The target was a putative quinol monooxygenase from Robiginitalea.

Target sequence: MKQLDATARFRIKPGQMEPFKKIAAQMIAAVQEKELGAGCLRYDWFYNEELSECLVREIYRDSAAVLQHMENVGPMLGQLLTISELSLQACGTPSEELKKASEGMAITYYHFEAGA

Starting binder sequence: KKKKRHKLIKKLLEEILRFAKENGIKPDDLPDDDVNLIIIFLEYFNKNGGDDSDDGIEFSESSIRFIRFILKFIFKRLKRRVRRRRRR

In silico complex, binder last:
């Protein structure tokens, strides 16, 4: 399955929710401009303020789209990493290029088995 | 292991800066977000390899691995800019 469905989970440091949301707004704007409707099929940001967590629900057409996304938003992601911890779960089959590029990162891949 | 990973990332950052200098690329020639992130990482690695820091930014091992990935994309963008200038 070439399409990749990913969930990013951010654990946000105390007192950093508002700065986090400001950077997130910049990332959303960049995706709207460069990726949405092309390589990016979904890019939704969900918050649980009580847990100080954010989930980002992402769908990309293929692994090349994921790599383009990382290139586009990487610097802003770097800023988020100063105020949060990130882990990723990805459903689908990553290309060899994406697997190699993401080696050693906190990403868990789940292959497709069956669906409706 | 942590120390080795930080050293490799610091070397990558230094390679990026050296490449930019050798090719006449100035901060104004780069996207603002790339420059800002490079500055953040320079400050981080200077603290962890040297003197005091004002802000005390600390990256986890997991975050360090994402940072390396991000720096590689910044470097890739820089290399493409130099190639386009040479074709002109």
């Amino acid at each position: 399955m070439k399409q990749l469905d990913a969930t990013a989970r951010f654990r946000i440091k105390p007192g950093q929710m508002e700065p986090f949301k400001k950077i997130a707004a910049q990332m959303i704007a960049a995706v709207q401009e460069k990726e949405l409707g092309a390589g990016c099929l979904r890019y939704d940001w969900f918050y649980n303020e009580e847990l100080s967590e954010c989930l980002v629900r992402e769908i990309y057409r293929d692994s090349a789209a994921v790599l383009q996304h990382m290139e586009n938003v990487g610097p802003m992601l770097g800023q988020l990493l100063t105020i949060s911890e990130l882990s990723l779960q990805a459903c689908g089959t990553p290309s060899e290029e994406l697997k190699k590029a993401s080696e050693g990162m906190a990403i868990t891949y789940y292959h497709f088995e069956a669906g409706a | 292991k942590k120390k080795k990973r930080h050293k490799l990332i610091k070397k990558l950052l230094e390679e990026i800066l050296r490449f930019a200098k050798e090719n006449g690329i100035k901060p104004d020639d780069l996207p603002d977000d790339d420059v800002n992130l490079i500055i953040i990482f320079l400050e981080y690695f200077n603290k962890n390899g040297g003197d005091d820091s004002d802000d005390g930014i600390e990256f986890s091992e997991s975050s360090i691995r994402f940072i390396r990935f991000i720096l590689k994309f910044i470097f890739k963008r820089l290399k493409r800019r130099v190639r386009r200038r040479r074709r002109r």

All structures and binding outcomes here were predicted by computation, and none was measured.

## Variant 1

The first variant combined p.Asp34Ala and p.Phe66Leu. In the starting binder, the first baseline, Asp34 in helix 2 grazed target Pro75, while Phe66 in helix 3 lay against target Leu81, Leu86, Leu88 and Met105.

Versus the baseline, this variant was predicted to bind far more weakly. No reliable complex emerged. Leucine may have filled the hydrophobic patch too sparsely, although the loss of Asp34 could also have mattered.

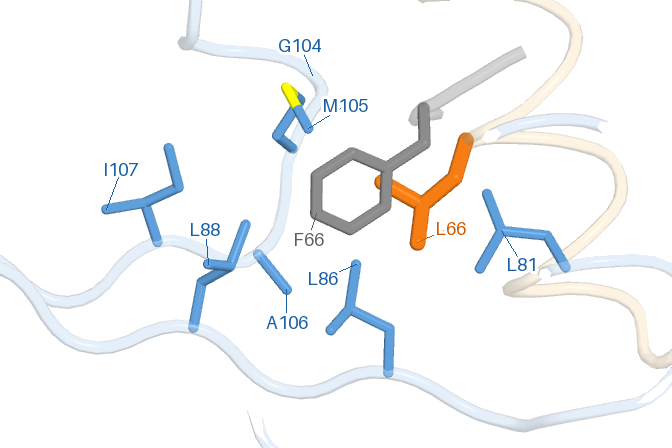
Close-up of p.Phe66Leu with target Leu81, Leu86, Leu88 and Met105, showing the old side chain in gray, the new one in orange and target residues in blue. Only one of the repeated predictions is pictured each time, with dashes for its possible hydrogen bonds; the text goes by what most predictions agree on, which may be fewer bonds.

## Variant 2

The replacements p.Ser62Gln and p.Ile70Val both fell in helix 3. Binder Ser62 had brushed target Glu85, Leu86 and Ala106, and binder Ile70 had rested on target Gly74 and Leu77.

This variant was modelled as a weaker binder than the baseline. Gln62 reached target Ala106, but Val70 kept only Gly74. Valine is one carbon smaller than isoleucine, so thinner packing against the target helix was a possible cause.

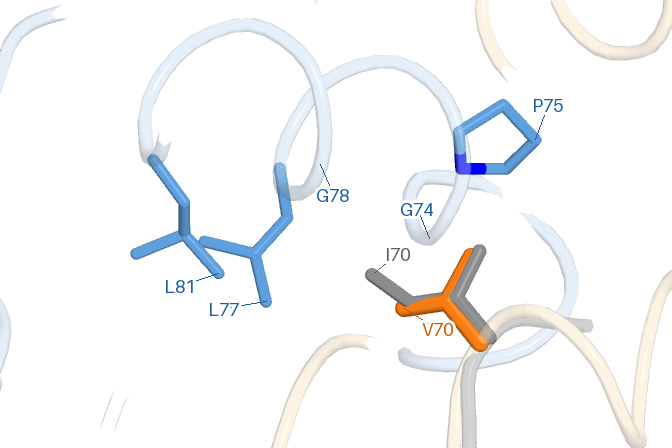
The p.Ile70Val replacement beside target Gly74, Leu77 and Gly78.

## Variant 3

Next came p.Leu37Tyr and p.Ile67Tyr. Binder Leu37, in helix 2, had covered target Pro75 and Gly78, while Ile67, in helix 3, had scarcely reached target Leu81.

What the pair did, basically, was reduce predicted binding sharply. The binder could not be placed with confidence. Glycine lets a neighbouring helix approach closely, and there may have been too little room near target Gly78 for one or both rings.

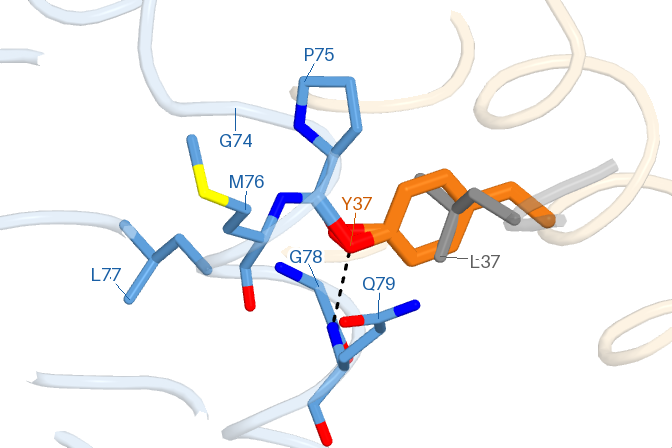
The p.Leu37Tyr replacement with target Pro75, Gly78 and Gln79.

## Variant 4

Two leucines entered through p.Phe41Leu and p.Ile67Leu. Binder Phe41, in helix 2, had only skimmed target Gly78, as binder Ile67 had skimmed target Leu81.

Computed against the baseline, the outcome was strongly positive for binding, and both replacements were carried into a new baseline. Leu41 made no lasting target contact, whereas Leu67 settled onto target Gly78 and Leu81. Binder Ser62 also gained a hydrogen bond to the backbone of target Ala106, and binder Ile70 reached target Pro75. Leucine branches farther from the backbone than isoleucine and suits helices better, which may have seated helix 3 more snugly. Removing the Phe41 ring could have helped too.

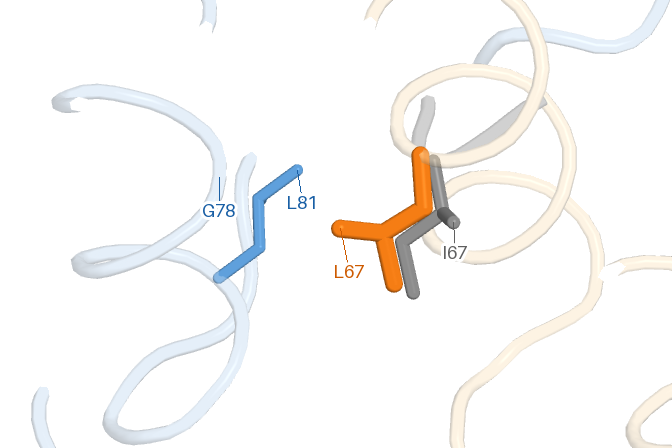
The p.Ile67Leu replacement facing target Gly78 and Leu81.

## Variant 5

This variant carried p.Asp33Ser and p.Phe66Gln. In the new baseline, Asp33 in helix 2 touched target Pro75 and Met76, and Phe66 lay among target Leu77, Leu81, Leu86, Leu88, Met105 and Ile107.

The predicted consequence was roughly preserved binding, and the baseline stayed. Ser33 made only glancing contacts. Gln66 lay against target Leu81, Met105 and Ala106 and hydrogen-bonded to the backbone of Leu86 and Ala106, while binder Ser62 lost its own bond to Ala106. The amide's new bonds may have offset the lost contacts.

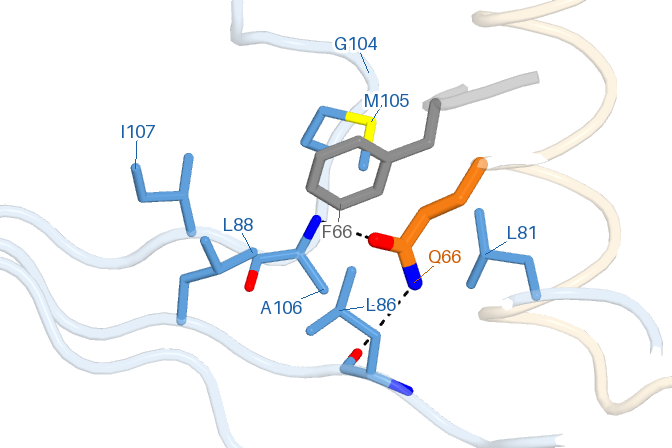
The p.Phe66Gln replacement among target Leu81, Leu86, Met105 and Ala106.

## Variant 6

Here p.Ser60Leu accompanied p.Phe69Trp. Binder Ser60, in the loop before helix 3, had hydrogen-bonded to target Glu85. Phe69, within that helix, had leaned on target Met70, Ala101 and Met105.

The expected effect was that binding became much weaker, and no dependable arrangement of the chains was found. Leucine has no hydroxyl to offer the glutamate, and tryptophan may have been too bulky for its site; either could have been responsible.

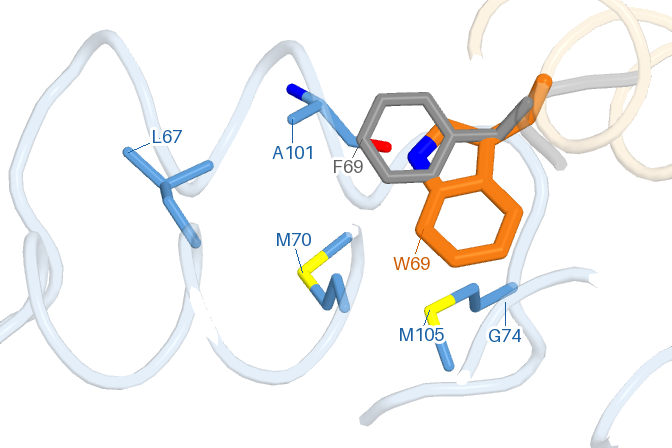
The p.Phe69Trp replacement near target Met70, Ala101 and Met105.

## Variant 7

The next pair was p.Ser62Lys and p.Phe66Gln. Binder Ser62 had touched target Met105 and bonded to the backbone of Ala106, while binder Phe66 had occupied the leucine-rich patch.

Set against the baseline, the variant was predicted to bind about the same and was not kept. Lys62 hydrogen-bonded to the backbone of target Leu86. Gln66 bonded to that of target Met105 and retained packing with Leu81 and Met105. Again, polar bonds to the backbone seemed to compensate for lost aromatic packing.

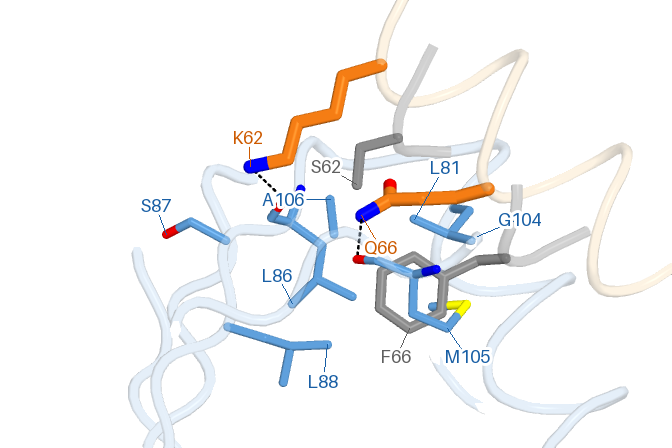
The p.Phe66Gln and p.Ser62Lys replacements with target Leu81, Leu86 and Met105.

## Variant 8

Farther along helix 3 came p.Phe73Val and p.Ile74Met. Binder Phe73 had lain across target Met70 and Glu71, and binder Ile74 against target Pro75.

The modelled variant was a far weaker binder than the baseline. Val73 kept the same partners, but Met74 held no steady contact. Binder Leu67 lost target Gly78, and Ser62 lost its hydrogen bond, although binder Lys76 gained a salt bridge with target Glu97. A smaller side chain beside a more flexible one probably unsettled the helix's fit.

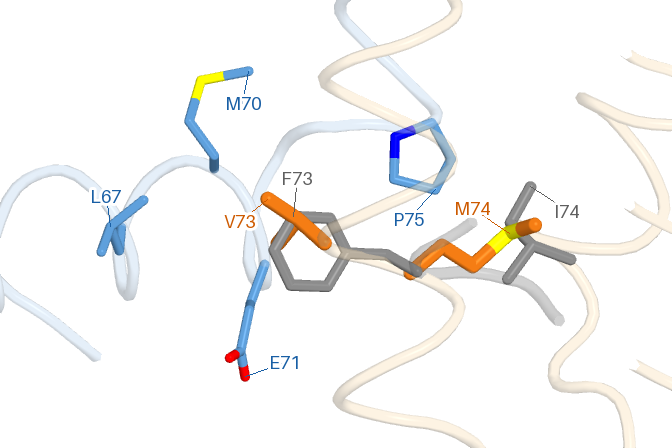
The p.Phe73Val and p.Ile74Met replacements opposite target Met70, Glu71 and Pro75.

## Variant 9

This variant joined p.Leu41Gln to p.Phe59Ile. Binder Leu41 had no persistent partner on the target, while Phe59, in the binder's loop, had rested on target Thr82.

In essence, the two replacements greatly reduced predicted binding. The complex was too uncertain for contacts to explain why. Isoleucine may have lacked the ring's reach, or polar glutamine may have disturbed packing within the binder itself.

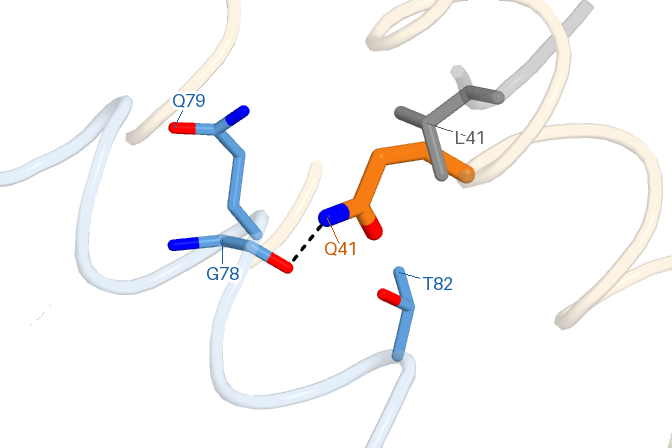
The p.Leu41Gln replacement with target Gly78, Gln79 and Thr82.

## Variant 10

Helix 3 received p.Ser63Lys and p.Phe66Tyr. Binder Ser63 had hydrogen-bonded to target Glu85, and Phe66 had spanned the hydrophobic patch, including target Leu88 and Ile107.

The computed comparison with the baseline came out negative for binding. Lys63 formed a salt bridge with target Glu85 and bonded to the backbone of Leu81 and Ser84. However, Tyr66 missed target Leu88 and Ile107, and binder Phe59, Ser60 and Leu67 lost their respective contacts with target Thr82, Glu85 and Leu81. The long lysine may have made its bonds at its neighbours' expense, or the tyrosine hydroxyl may have fitted poorly.

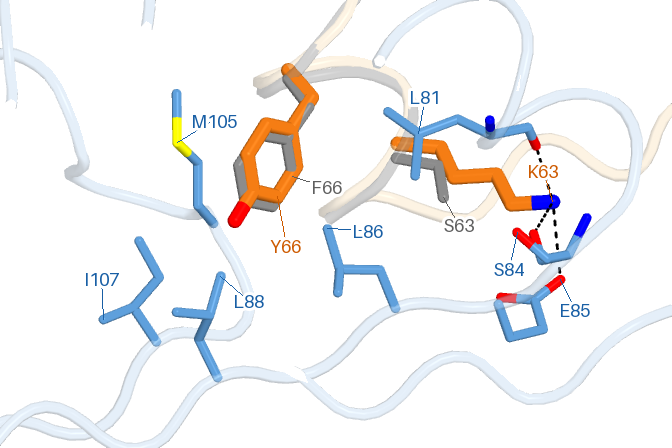
The p.Phe66Tyr and p.Ser63Lys replacements beside target Leu81, Ser84, Glu85 and Leu86.

## Variant 11

The replacements were p.Asp33Glu and p.Phe73Met. Binder Asp33 had contacted target Pro75 and Met76, and binder Phe73 had covered target Met70 and Glu71.

Their modelled consequence was essentially unchanged binding, so neither was retained. Glu33 touched only target Pro75, and Met73 kept both of the ring's partners. Glutamate preserved the charge, and methionine's long nonpolar chain apparently stood in adequately for phenylalanine.

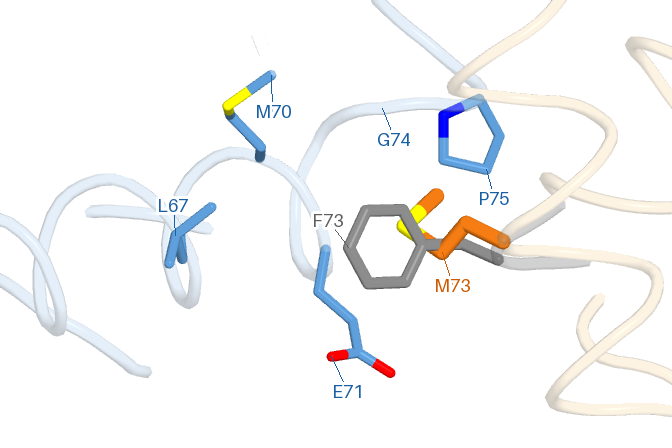
The p.Phe73Met replacement next to target Met70 and Glu71.

## Variant 12

Two polar residues became hydrophobic with p.Asp33Val and p.Ser62Ile. Binder Asp33 had met target Pro75 and Met76, while binder Ser62 had sat against target Met105 and Ala106, bonding to the latter's backbone.

The likely effect, by prediction, was much weaker binding, with no trustworthy placement of the binder. Both positions had accepted other polar residues in variants 5, 7 and 11, which suggested that a nonpolar, beta-branched side chain was unwelcome at one or both.

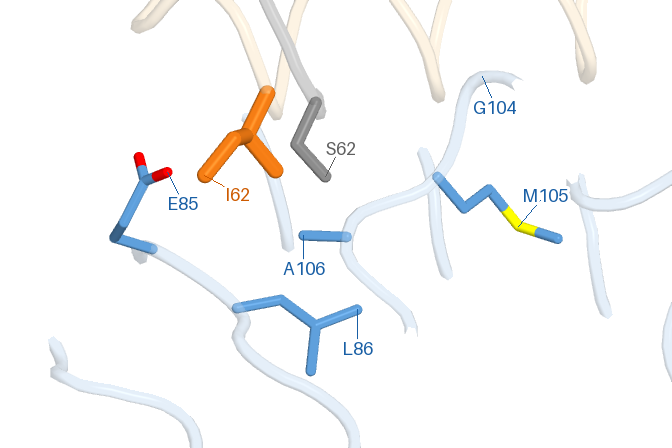
The p.Ser62Ile replacement near target Glu85, Met105 and Ala106.

## Variant 13

Here p.Asp34Asn was paired with p.Phe66Gln. Binder Asp34 had lain just within reach of target Pro75, and Phe66 had filled the patch around target Leu81 and Leu86.

Relative to the baseline, this variant was predicted to bind far more weakly. Asn34 pressed against target Pro75, and Gln66 made the same contacts as in variant 5. Binder Asp33 lost target Met76, and Ser62 lost its backbone partner. Since Gln66 had been tolerated before, suspicion fell on Asn34 in this combination, though the contacts did not explain so large a drop.

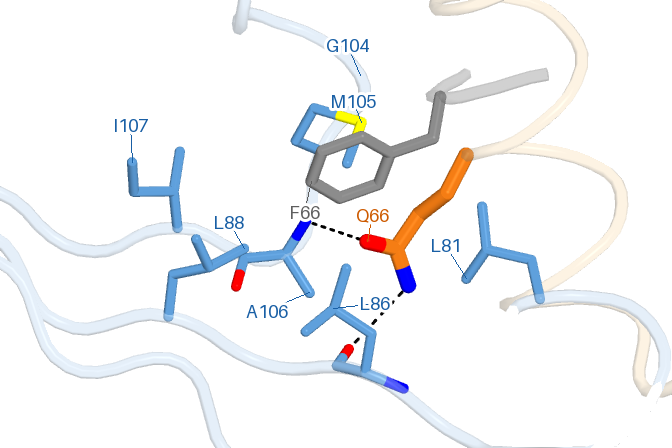
The p.Phe66Gln replacement with target Leu81, Leu86, Met105 and Ala106.

## Variant 14

This variant combined p.Glu61Gln with p.Phe66Leu. Binder Glu61, at the start of helix 3, had grazed target Gly104, and Phe66 had made its broad hydrophobic contacts.

The variant was computed to be a much weaker binder than the baseline. Gln61 had no stable target contact. Leu66 kept target Leu81, Leu86 and Met105 but lost Leu77, Leu88 and Ile107. Leucine plausibly gave up the ring's reach without supplying glutamine's hydrogen bonds. That reading also fitted variant 1, although neither variant isolated the replacement.

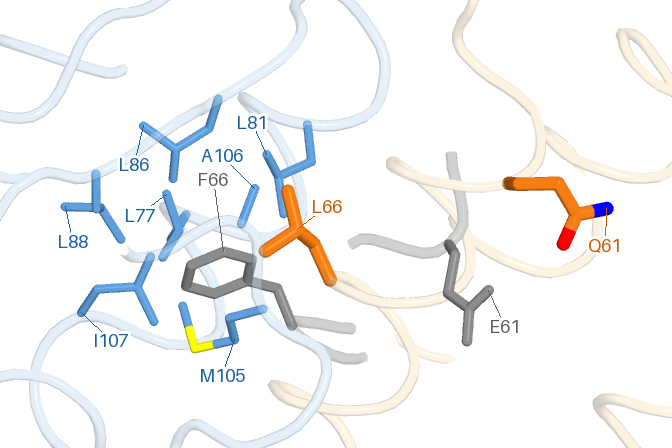
The p.Phe66Leu and p.Glu61Gln replacements with target Leu77, Leu81, Leu86 and Met105.

## Variant 15

Next were p.Tyr44His and p.Arg77Tyr. Binder Tyr44, in helix 2, had no regular target contact, while Arg77, in helix 3, had hydrogen-bonded to the backbone of target Glu71.

What these replacements did was cut predicted binding severely, leaving no credible model of the complex. Tyrosine may have been unable to reproduce arginine's bond, and it removed a positive charge near a glutamate. An effect of His44 on the binder's fold was also possible.

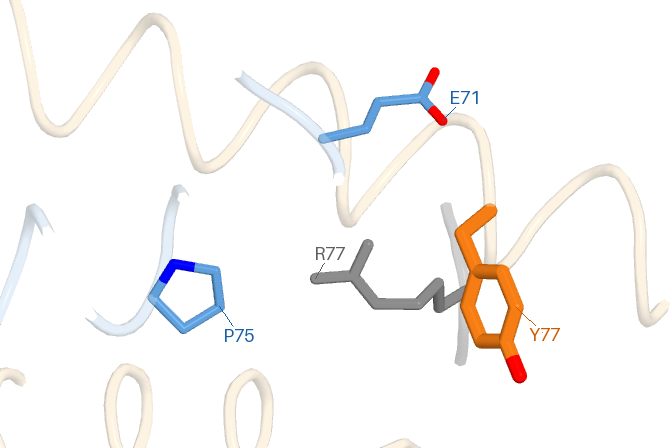
The p.Arg77Tyr replacement beside target Glu71 and Pro75.

## Variant 16

The pair here was p.Ser62Phe and p.Leu67Ile. Binder Ser62 had bonded to the backbone of target Ala106, and binder Leu67 had nestled against target Gly78 and Leu81.

Computed against the baseline, the result was strongly negative for binding, and the binder's position could not be established. Restoring isoleucine may have undone the packing gained in variant 4. Equally, the cause could have been a hydrophobic residue at position 62, a feature shared with variant 12.

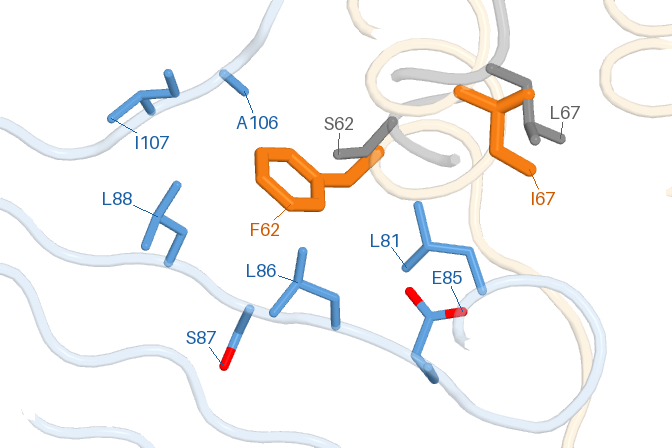
The p.Ser62Phe and p.Leu67Ile replacements with target Leu81, Glu85 and Ala106.

## Variant 17

One side chain shrank and another grew with p.Leu37Ala and p.Phe66Trp. Binder Leu37 had covered target Pro75 and Gly78, and Phe66 had sat in the leucine-rich patch.

The predicted consequence was greatly weakened binding. Ala37 kept only target Pro75, and binder Ile70 lost that proline. Trp66 retained all of phenylalanine's partners and added target Met70. Extra neighbours need not mean a better fit: the larger ring may have wedged the surfaces apart, or alanine may have left a gap over target Gly78.

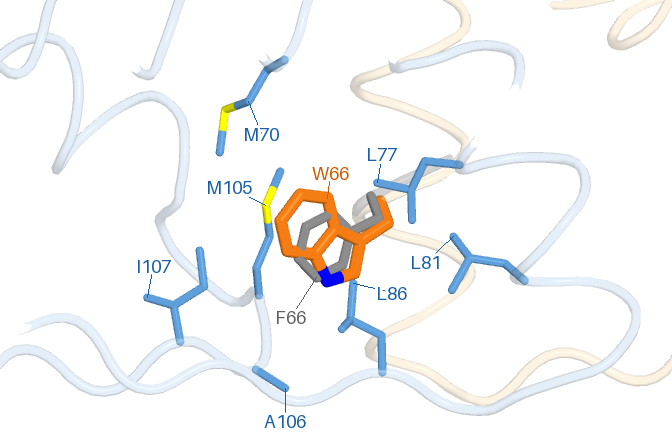
The p.Phe66Trp replacement among target Met70, Leu77, Leu81 and Met105.

## Variant 18

This variant carried p.Asp34Thr and p.Phe66Gln. Binder Asp34 had lightly touched target Pro75, and Phe66 had lain in the patch around target Leu81, Leu86 and Met105.

The expected effect was that binding became stronger, and both replacements passed into the new baseline. Thr34 still only brushed target Pro75, while Gln66 again touched target Leu81, Met105 and Ala106 and bonded to the backbone of Leu86 and Ala106. The backbone of binder Asp33 gained a hydrogen bond to target Gln79, and binder Ile70 reached target Gly78.

Variant 13 differed only at position 34, so alongside Gln66, threonine was clearly favored over asparagine. Having so little direct contact, it perhaps acted by adjusting how helix 2 sat.

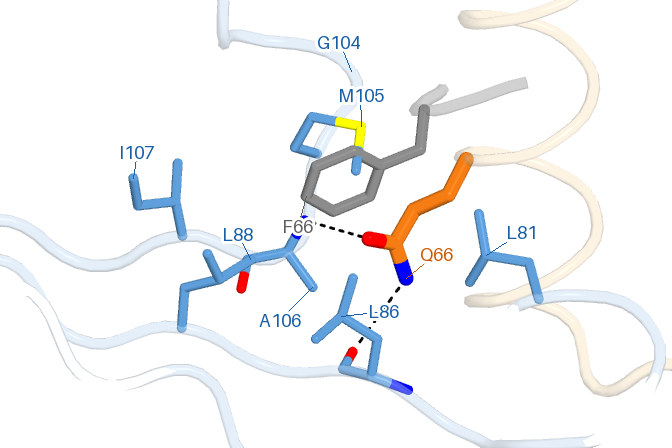
The p.Phe66Gln replacement facing target Leu81, Leu86, Met105 and Ala106.

## Variant 19

The replacements p.Ser63Thr and p.Ile70Val added one carbon and removed another. Binder Ser63 had hydrogen-bonded to target Glu85, and binder Ile70 had rested on target Leu77 and Gly78.

Versus the baseline, the variant was predicted to bind much more weakly. Thr63 kept the bond and added target Leu81, while Val70 traded target Gly78 for Gly74. Binder Gln66 switched a backbone bond from target Ala106 to Met105, and binder Phe69 lost target Ala101. These changes suggested a shift of helix 3. Val70 had also accompanied the decline in variant 2, but was never tried alone.

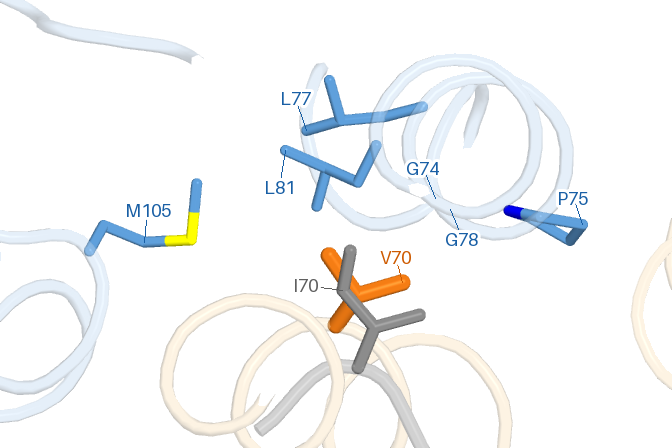
The p.Ile70Val replacement opposite target Gly74, Leu77 and Gly78.

## The resulting design

The best design was variant 18, carrying p.Asp34Thr, p.Phe41Leu, p.Phe66Gln and p.Ile67Leu. Its interface was confidently modelled, and its predicted binding was far better than that of the starting binder.

Final binder sequence: KKKKRHKLIKKLLEEILRFAKENGIKPDDLPDDTVNLIIILLEYFNKNGGDDSDDGIEFSESSIRQLRFILKFIFKRLKRRVRRRRRR

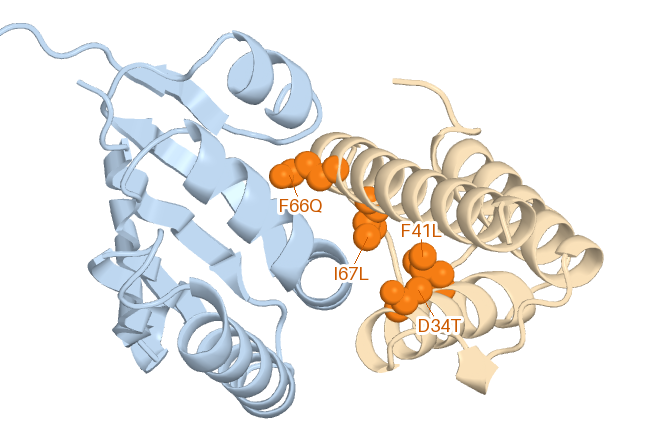
The whole final complex, with the target in pale blue, the binder in pale orange and the side chains that differ from the start as orange spheres.

## What the predictions favored

The predictions favored closely fitted aliphatic side chains along the target helix from Pro75 to Thr82, supplied by binder Leu37, Ile40, Leu67, Ile70 and Ile74. Larger hydrophobic residues flanked them: binder Phe59 on target Thr82, Phe69 on target Ala101 and Met105, and phenylalanine or methionine at 73 beside target Glu71.

Polar contacts completed the interface. Binder Ser60 and Ser63 offered small hydroxyl groups to target Glu85, and binder Arg80 paired with target Glu71. Binder position 66 suited either phenylalanine, for broad packing, or glutamine, for bonds to the target backbone. Glutamine did best with Thr34 and poorly with Asn34.

Because replacements came in pairs, the warnings were less certain. The predictions disfavored designs with hydrophobic residues at binder positions 33 and 62, alanine or tyrosine at 37, valine at 70, or leucine, tyrosine or tryptophan at 66, as well as those that gave up either serine facing target Glu85.